# Mutating a nanobody against an MTH865-like family protein

The target was an MTH865-like family protein from Euryarchaeota.

Target sequence: MSVKEDIRTQIIRELKHAKFPIDTPEKLLGSFPDGGQTTCRSGDIVLTVQDASKIIKPNDFPFKSSQEVAKVIVDRAGL

Starting nanobody (numbered sequentially, without an antibody scheme): DVQLVESGGGLVQPGGSLRLSCAASESIADWKVAAWYRQGPGEQRELVAVIQDEGNPNYADSVKGRFTISRDNAKNMVYLLMSNLRPEDTAVYYCNRFLRAPWGQGTQVTVSS

In silico complex, binder last:
Amino acid sequence: MSVKEDIRTQIIRELKHAKFPIDTPEKLLGSFPDGGQTTCRSGDIVLTVQDASKIIKPNDFPFKSSQEVAKVIVDRAGL
Amino acid sequence: DVQLVESGGGLVQPGGSLRLSCAASESIADWKVAAWYRQGPGEQRELVAVIQDEGNPNYADSVKGRFTISRDNAKNMVYLLMSNLRPEDTAVYYCNRFLRAPWGQGTQVTVSS
Repeated sequence: MSVKEDIRTQIIRELKHAKFPIDTPEKLLGSFPDGGQTTCRSGDIVLTVQDASKIIKPNDFPFKSSQEVAKVIVDRAGL
Repeated sequence: DVQLVESGGGLVQPGGSLRLSCAASESIADWKVAAWYRQGPGEQRELVAVIQDEGNPNYADSVKGRFTISRDNAKNMVYLLMSNLRPEDTAVYYCNRFLRAPWGQGTQVTVSS
């Protein structure tokens, strides 16, 4: 499993109980179990949700699914 | 492996300014995100600023309004302009391709009251 797919899968899992659409940065952070401190790890990559939020753009909102959140983060981070 | 050389650090008084530079051994044109991190004594490395390939910067709340990140893809350089420095900004500063090994040696910034 690639680092990209591993991180994507973890983001989707951490958003299992999130309510969509997610239409603000504040709601995005609050949708993760540990908020911004929620952490995904694969190999040498340690990605917190707080750090991932810094590469999200206003035009990314609203997110309609956990798959959409994960795709944007993984692609934007260059994974 | 890419090599990263950070420079521009030093000892500065509170309220002072420094400009950090990061030279990469390869083209950074393919970097979707370029970043500066810092690590204080006994602390984890923390994200300070990011800039995307289209020039969309973002900052940690603790430095917003005081720091400016920029990149020059033609020169393979990433910069961090730090203004109004505070003692809590004391750390080793690293540039990076957003959480990617390898890391450079960093450049020490010391803000002495």

The structures and binding effects below are a prediction model's best guesses, and none was measured.

## Design 1: binder positions 32 and 56

Tyrosine in place of Lys32, with glutamine in place of Asn56, was predicted to destabilize the complex severely. In the starting nanobody, Lys32 (CDR1) had brushed the target's Asp75, Arg76 and Gly78, and Asn56 (CDR2) had grazed target Lys57. The mutant gave no reliable pose, and such light contacts did not explain why. The starting nanobody remained the template, the best design so far.

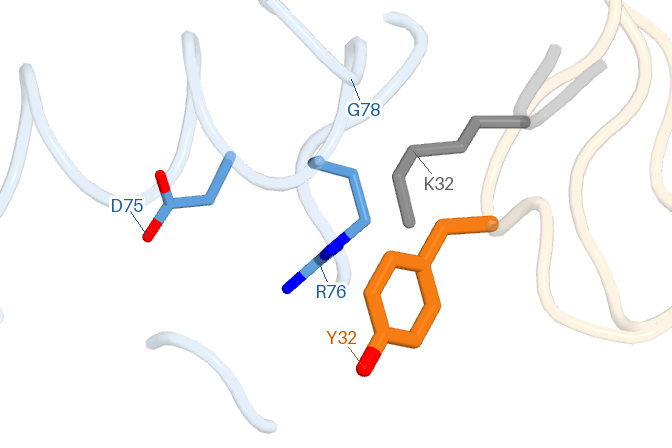
Tyrosine in place of Lys32 near target Asp75, Arg76 and Gly78, with the old side chain gray, the new one orange and the target blue. Here and below, any dashes link polar atoms that lie close in one sampled model; the discussion ignores those that don't recur across predictions.

## Design 2: binder positions 32 and 58

Asparagine in place of Lys32 and leucine in place of Asn58 were also predicted to be strongly destabilizing. Asn58, in CDR2, had rested against target Lys54 and hydrogen-bonded to its backbone, a bond leucine's side chain cannot make. That may have mattered, but the model could not place this binder with confidence, and neither mutation was isolated.

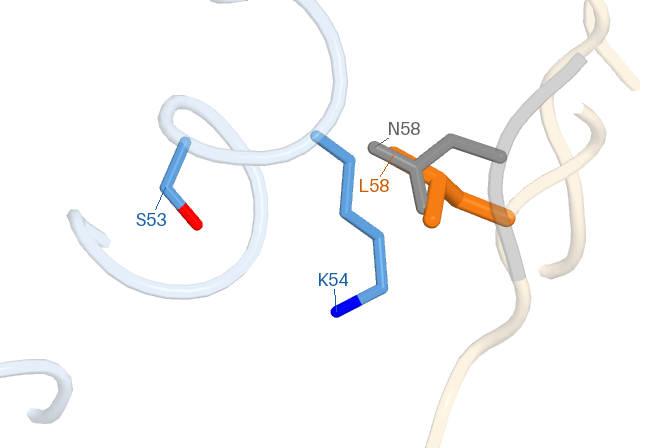
Leucine in place of Asn58, beside target Ser53 and Lys54.

## Design 3: binder position 54

Aspartate in place of Glu54 was predicted to stabilize the complex. Both acids formed a salt bridge from CDR2 to target Lys57, so the contacts alone did not explain the gain. Aspartate is one methylene shorter and may have held the charge in position with less flexibility. This design became the template.

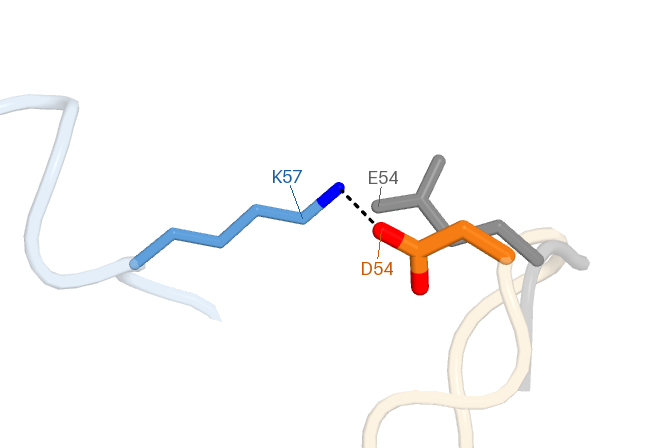
Aspartate in place of Glu54, with target Lys57.

## Design 4: binder position 59

Phenylalanine in place of Tyr59 left predicted stability essentially unchanged. This CDR2 residue hydrogen-bonded to target Lys54 through its own backbone, so removing the ring hydroxyl left the bond intact. The template kept tyrosine.

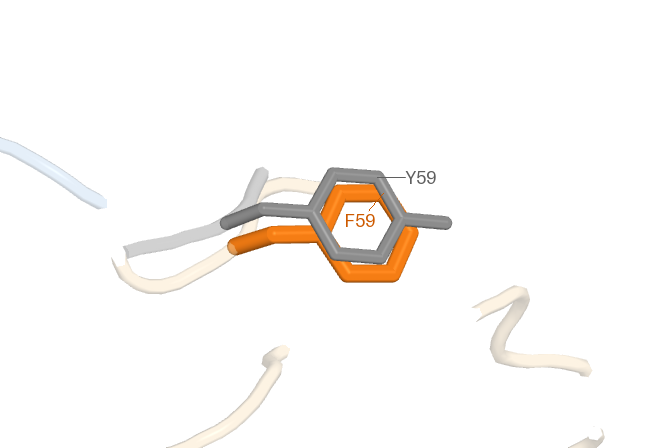
Phenylalanine in place of Tyr59, with no target residue near enough to draw.

## Design 5: binder positions 100 and 101

With serine in place of Arg100 and arginine in place of Ala101, the complex was predicted to be more stable. In CDR3, Arg100 had hydrogen-bonded to the backbone of target Ala77 and Gly78, whereas serine found no lasting partner. Arg101, like alanine, only skimmed target Asp44, and binder Phe98 gained packing against target Asp51. A positive charge near Asp44 may have helped, though the contacts offered no firm explanation. Both mutations entered the template.

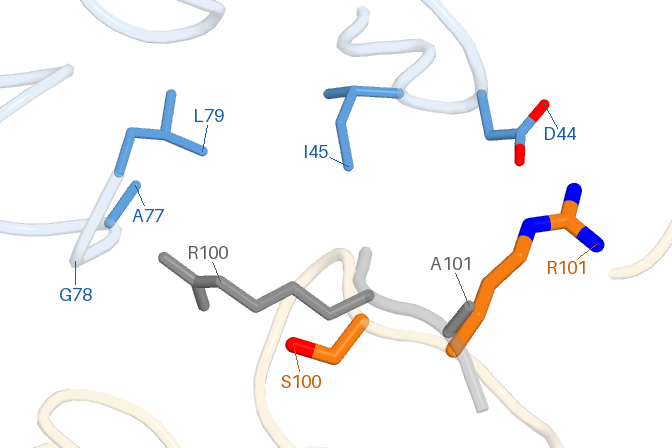
Serine in place of Arg100 and arginine in place of Ala101, near target Asp44, Ala77 and Gly78.

## Design 6: binder positions 54 and 101

Glutamate in place of Asp54, plus lysine in place of Arg101, was predicted to destabilize the complex. Glu54 kept the salt bridge to target Lys57, binder Asp53 added another, and Lys101 paired with target Asp44. However, binder Gln52 lost its packing on target Arg76, and Phe98 lost its packing on target Asp51. The result agreed with the earlier preference for aspartate and showed that extra salt bridges did not guarantee a better prediction.

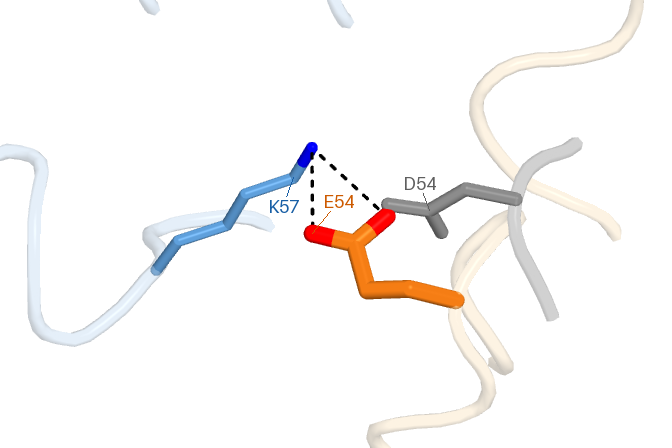
Glutamate in place of Asp54, next to target Lys57.

## Design 7: binder positions 56 and 58

Aspartate in place of Asn56 and isoleucine in place of Asn58 were predicted to destabilize the complex sharply. Asp56 gained a salt bridge to target Lys57, while Ile58 gave up the hydrogen bond to target Lys54 and leaned on target Ile55. The pose shifted: CDR3 gained backbone hydrogen bonds, but binder Val33, Leu47 and Val50 lost packing on target Ile55, Asp51 and Lys54, respectively. The new bonds apparently could not make up for a looser grip on that helix.

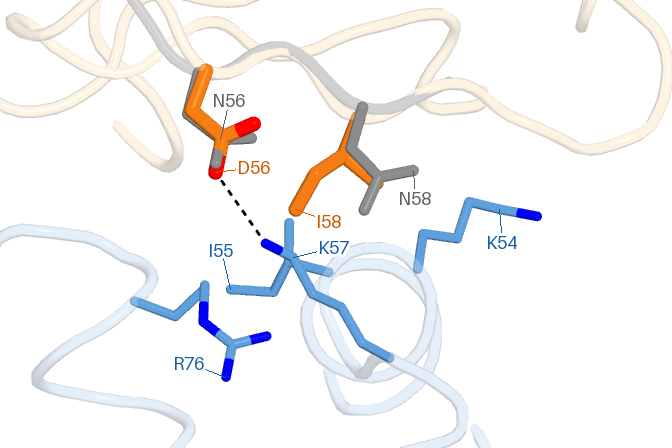
Isoleucine in place of Asn58 and aspartate in place of Asn56 near target Lys54, Ile55 and Lys57, with the old binder overlaid on the new pose.

## Design 8: binder position 54

Tryptophan in place of Asp54 brought a large predicted destabilization. The neutral indole could not form the salt bridge and hardly reached target Lys57, and binder Gln52 came off target Arg76. Binder Arg101 gained a salt bridge to target Asp44, evidently without compensating. This single mutation suggested that position 54 needed a compact acid.

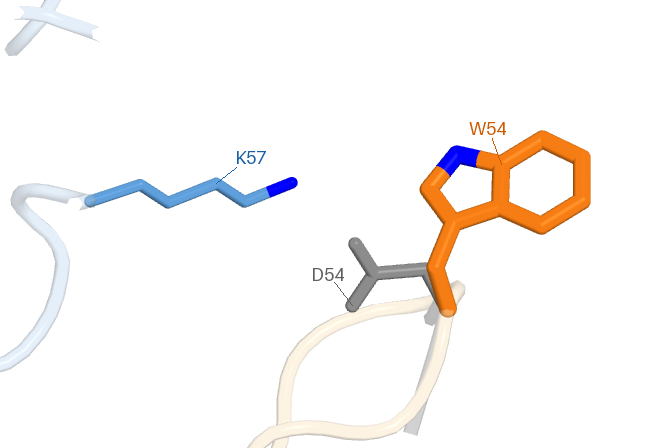
Tryptophan in place of Asp54, near target Lys57.

## Design 9: binder positions 33 and 98

Isoleucine in place of Val33 and proline in place of Phe98 were predicted to be heavily destabilizing. Val33 (CDR1) and Phe98 (CDR3) had both packed against target Ile55, with the ring also covering target Asp51 and Ala77. No trustworthy pose emerged. Proline removes the aromatic surface and restricts the backbone, making it a plausible cause, although isoleucine may have contributed.

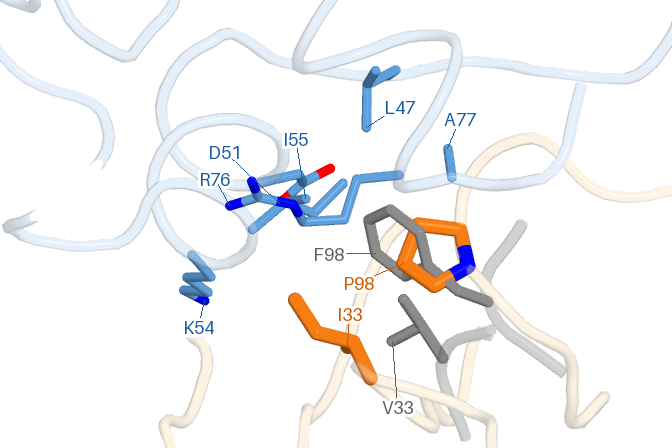
Proline in place of Phe98 and isoleucine in place of Val33, around target Asp51, Ile55 and Ala77.

## Design 10: binder positions 54 and 101

Tryptophan in place of Asp54, now with isoleucine in place of Arg101, was predicted to destabilize the complex. The salt bridge to target Lys57 vanished again, and binder Gln52 lost its packing and hydrogen bond to target Ile55. Ile101 only brushed target Asp44 and Ile45, while binder Asp61 gained a salt bridge to target Lys54. The penalty was milder than with tryptophan alone, for reasons the contacts left unclear.

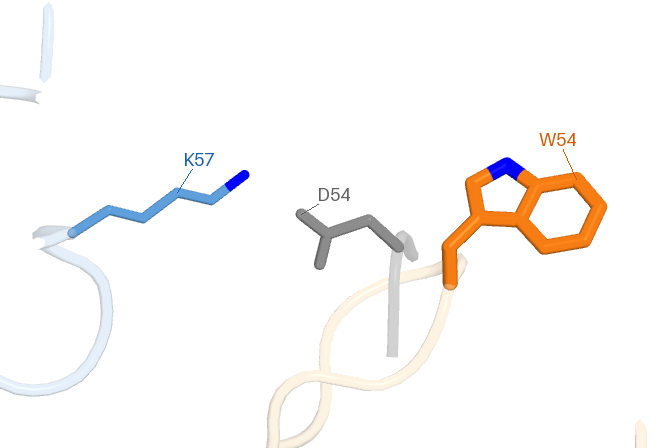
Tryptophan in place of Asp54, shown with target Lys57.

## Design 11: binder positions 56 and 58

Predicted stability fell with lysine in place of Asn56 and isoleucine in place of Asn58. Lys56 made no steady contact, perhaps because target Lys57 carried the same charge. Ile58 still packed on target Lys54 but could not bond to its backbone. Binder Gln52 took up that bond and let go of target Ile55, a rearrangement that apparently fell short.

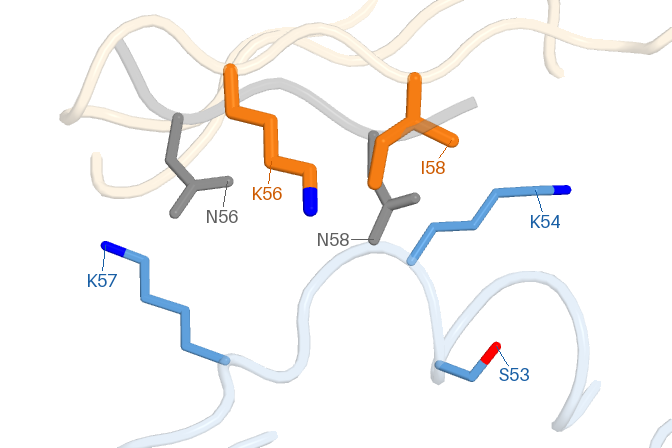
Isoleucine in place of Asn58 and lysine in place of Asn56, beside target Ser53, Lys54 and Lys57.

## Design 12: binder positions 50 and 98

Isoleucine in place of Val50, together with tyrosine in place of Phe98, was predicted to destabilize the complex. Ile50, in CDR2, extended its packing from target Lys54 to Ile55. Tyr98 stayed on target Ile55 and Ala77 but traded packing on Asp51 for a hydrogen bond to its backbone. Both side chains grew, so crowding or the cost of burying a hydroxyl may have been responsible.

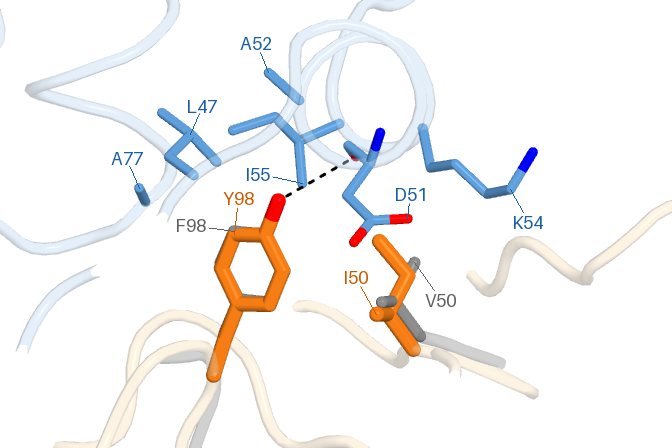
Tyrosine in place of Phe98 and isoleucine in place of Val50, near target Asp51, Lys54, Ile55 and Ala77.

## Design 13: binder position 97

Tryptophan in place of Arg97 was predicted to destabilize the complex greatly. Arg97 had only grazed target Gly78, and tryptophan made no persistent target contact, which hardly accounted for so large a penalty. The arginine may have supported the shape of CDR3 or supplied a useful charge.

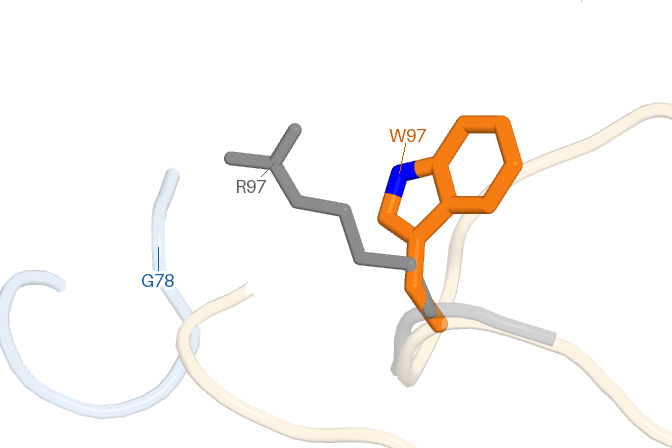
Tryptophan in place of Arg97, near target Gly78.

## Design 14: binder positions 99 and 100

Glycine in place of Leu99 and arginine in place of Ser100 were predicted to stabilize the complex substantially. Leu99 had packed on target Ile45 and Leu47, whereas Gly99 made a backbone-to-backbone hydrogen bond with Val46 in the same strand. The restored Arg100 packed on target Ile45 and bonded to the backbone of Gly78. Binder Arg101 settled onto target Asp44, bonding to its backbone and that of Gly43.

Small, flexible glycine probably let CDR3 lie along the strand's edge, though the two mutations were not tested separately. Both joined the template.

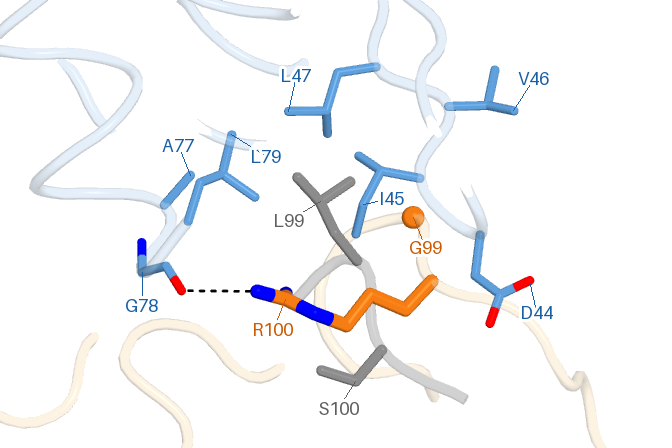
Glycine in place of Leu99 and arginine in place of Ser100, along target Asp44, Ile45, Val46, Leu47 and Gly78.

## Design 15: binder positions 56 and 100

A steep predicted destabilization followed arginine in place of Asn56 and asparagine in place of Arg100. Arg56 packed on target Pro58. The shorter Asn100 bonded to the backbone of target Ala77 but lost Ile45 and Gly78. The bonds from binder Gly99 to target Val46 and from binder Arg101 to target Gly43 also disappeared, suggesting that CDR3 had loosened from the strand.

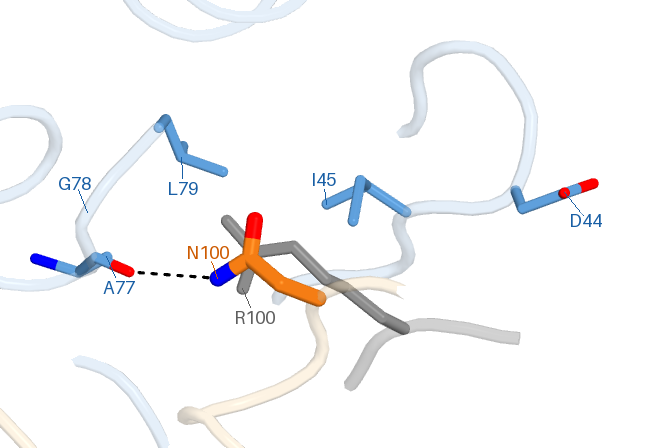
Asparagine in place of Arg100, near target Ile45, Ala77 and Gly78.

## Design 16: binder positions 52 and 100

Glutamate in place of Gln52 and valine in place of Arg100 were predicted to destabilize the complex. In CDR2, Glu52 stayed on target Arg76 but left Ile55 and formed a salt bridge to Lys57. Binder Asp54 lost its own bridge, so the acids seemed to compete. Val100 kept the packing on target Ile45 but had no polar group to bond to Gly78.

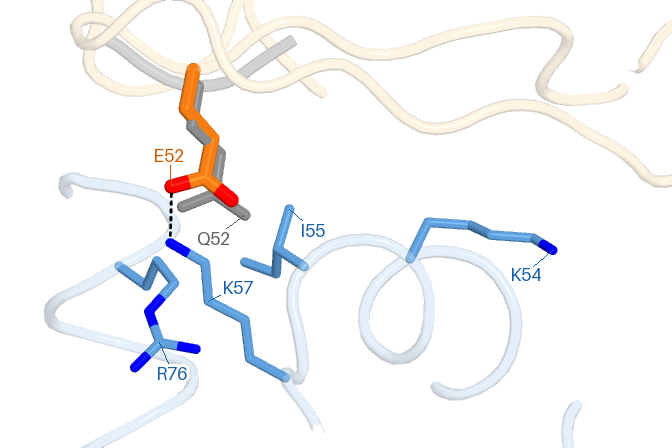
Glutamate in place of Gln52, among target Ile55, Lys57 and Arg76.

## Design 17: binder positions 50 and 98

Isoleucine in place of Val50, this time with valine in place of Phe98, was predicted to be severely destabilizing. Ile50 again reached target Lys54 and Ile55. Phe98 had spanned target Leu47, Asp51, Ile55 and Ala77, but valine only just met Leu47, probably leaving that largely hydrophobic patch underfilled. Binder Arg101 also lost a salt bridge to target Asp44.

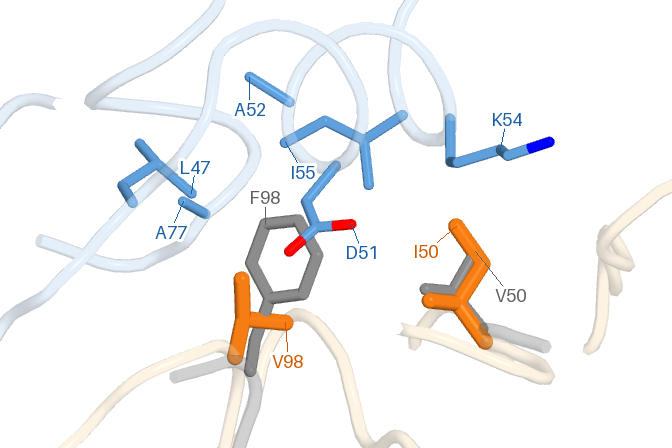
Valine in place of Phe98 and isoleucine in place of Val50, near target Leu47, Asp51, Lys54, Ile55 and Ala77.

## Design 18: binder positions 58 and 98

With glutamine in place of Asn58 and leucine in place of Phe98, the model predicted a less stable complex. Gln58 packed on target Lys54 without making the backbone hydrogen bond, perhaps because its amide reached too far. Leu98 covered target Leu47, Ile55 and Ala77 but missed Asp51. Either loss could have carried the penalty.

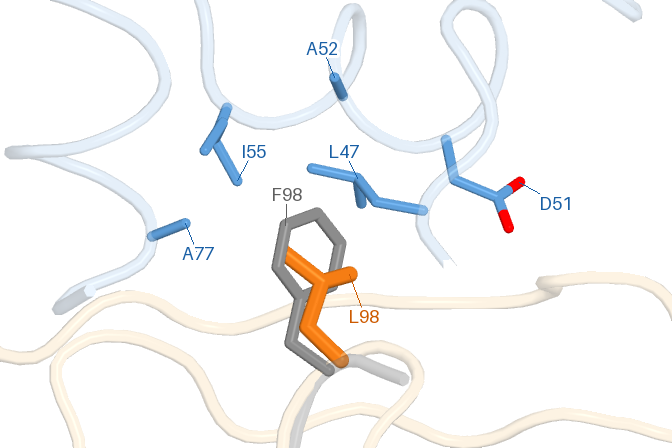
Leucine in place of Phe98, with target Leu47, Asp51, Ile55 and Ala77.

## Design 19: binder position 56

Leucine in place of Asn56 was predicted to leave stability about the same. It turned a glancing contact with target Lys57 into packing, which apparently added little at this peripheral position. The template kept asparagine.

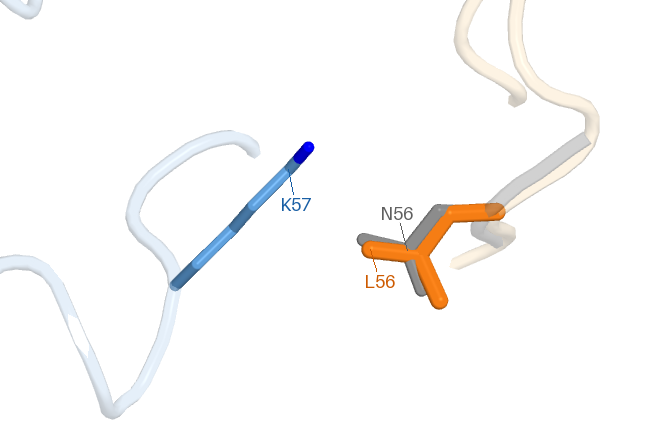
Leucine in place of Asn56, against target Lys57.

## What the predictions favored

Design 14 was the best overall, with a confidently modelled interface and a complex predicted to be far more stable than the starting one. It carried aspartate in place of Glu54, glycine in place of Leu99 and arginine in place of Ala101.

Final nanobody: DVQLVESGGGLVQPGGSLRLSCAASESIADWKVAAWYRQGPGEQRELVAVIQDDGNPNYADSVKGRFTISRDNAKNMVYLLMSNLRPEDTAVYYCNRFGRRPWGQGTQVTVSS

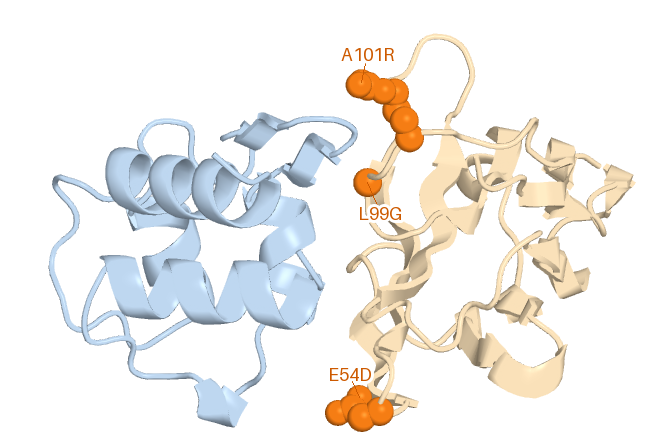
The whole final complex, with the target pale blue, the binder pale orange and the side chains that differ from the start as orange spheres.

Along the target's Gly43 to Val46, the predictions favored backbone pairing with CDR3. The best combination was glycine at binder position 99, Arg100 reaching target Ile45 and Gly78, and Arg101 pairing with target Asp44. Beside it, Phe98 supplied a nonpolar ring for target Leu47, Asp51, Ile55 and Ala77. Every design that replaced it fared worse, although each carried a second mutation.

Around the target's Lys54 and Ile55, the predictions favored the existing packing from binder Val33, Leu47, Val50 and Gln52, with Asn58's short amide bonding to the target backbone. Those preferences also rested on paired mutations or on contacts alone. Target Lys57 was best met by a short acid at binder position 54, while positions 56 and 59 tolerated leucine and phenylalanine, respectively.

The clearest things to avoid were tryptophan at binder positions 54 and 97. The predictions also argued against adding acids that compete for target Lys57, and against gaining a salt bridge at the expense of existing packing or backbone hydrogen bonds.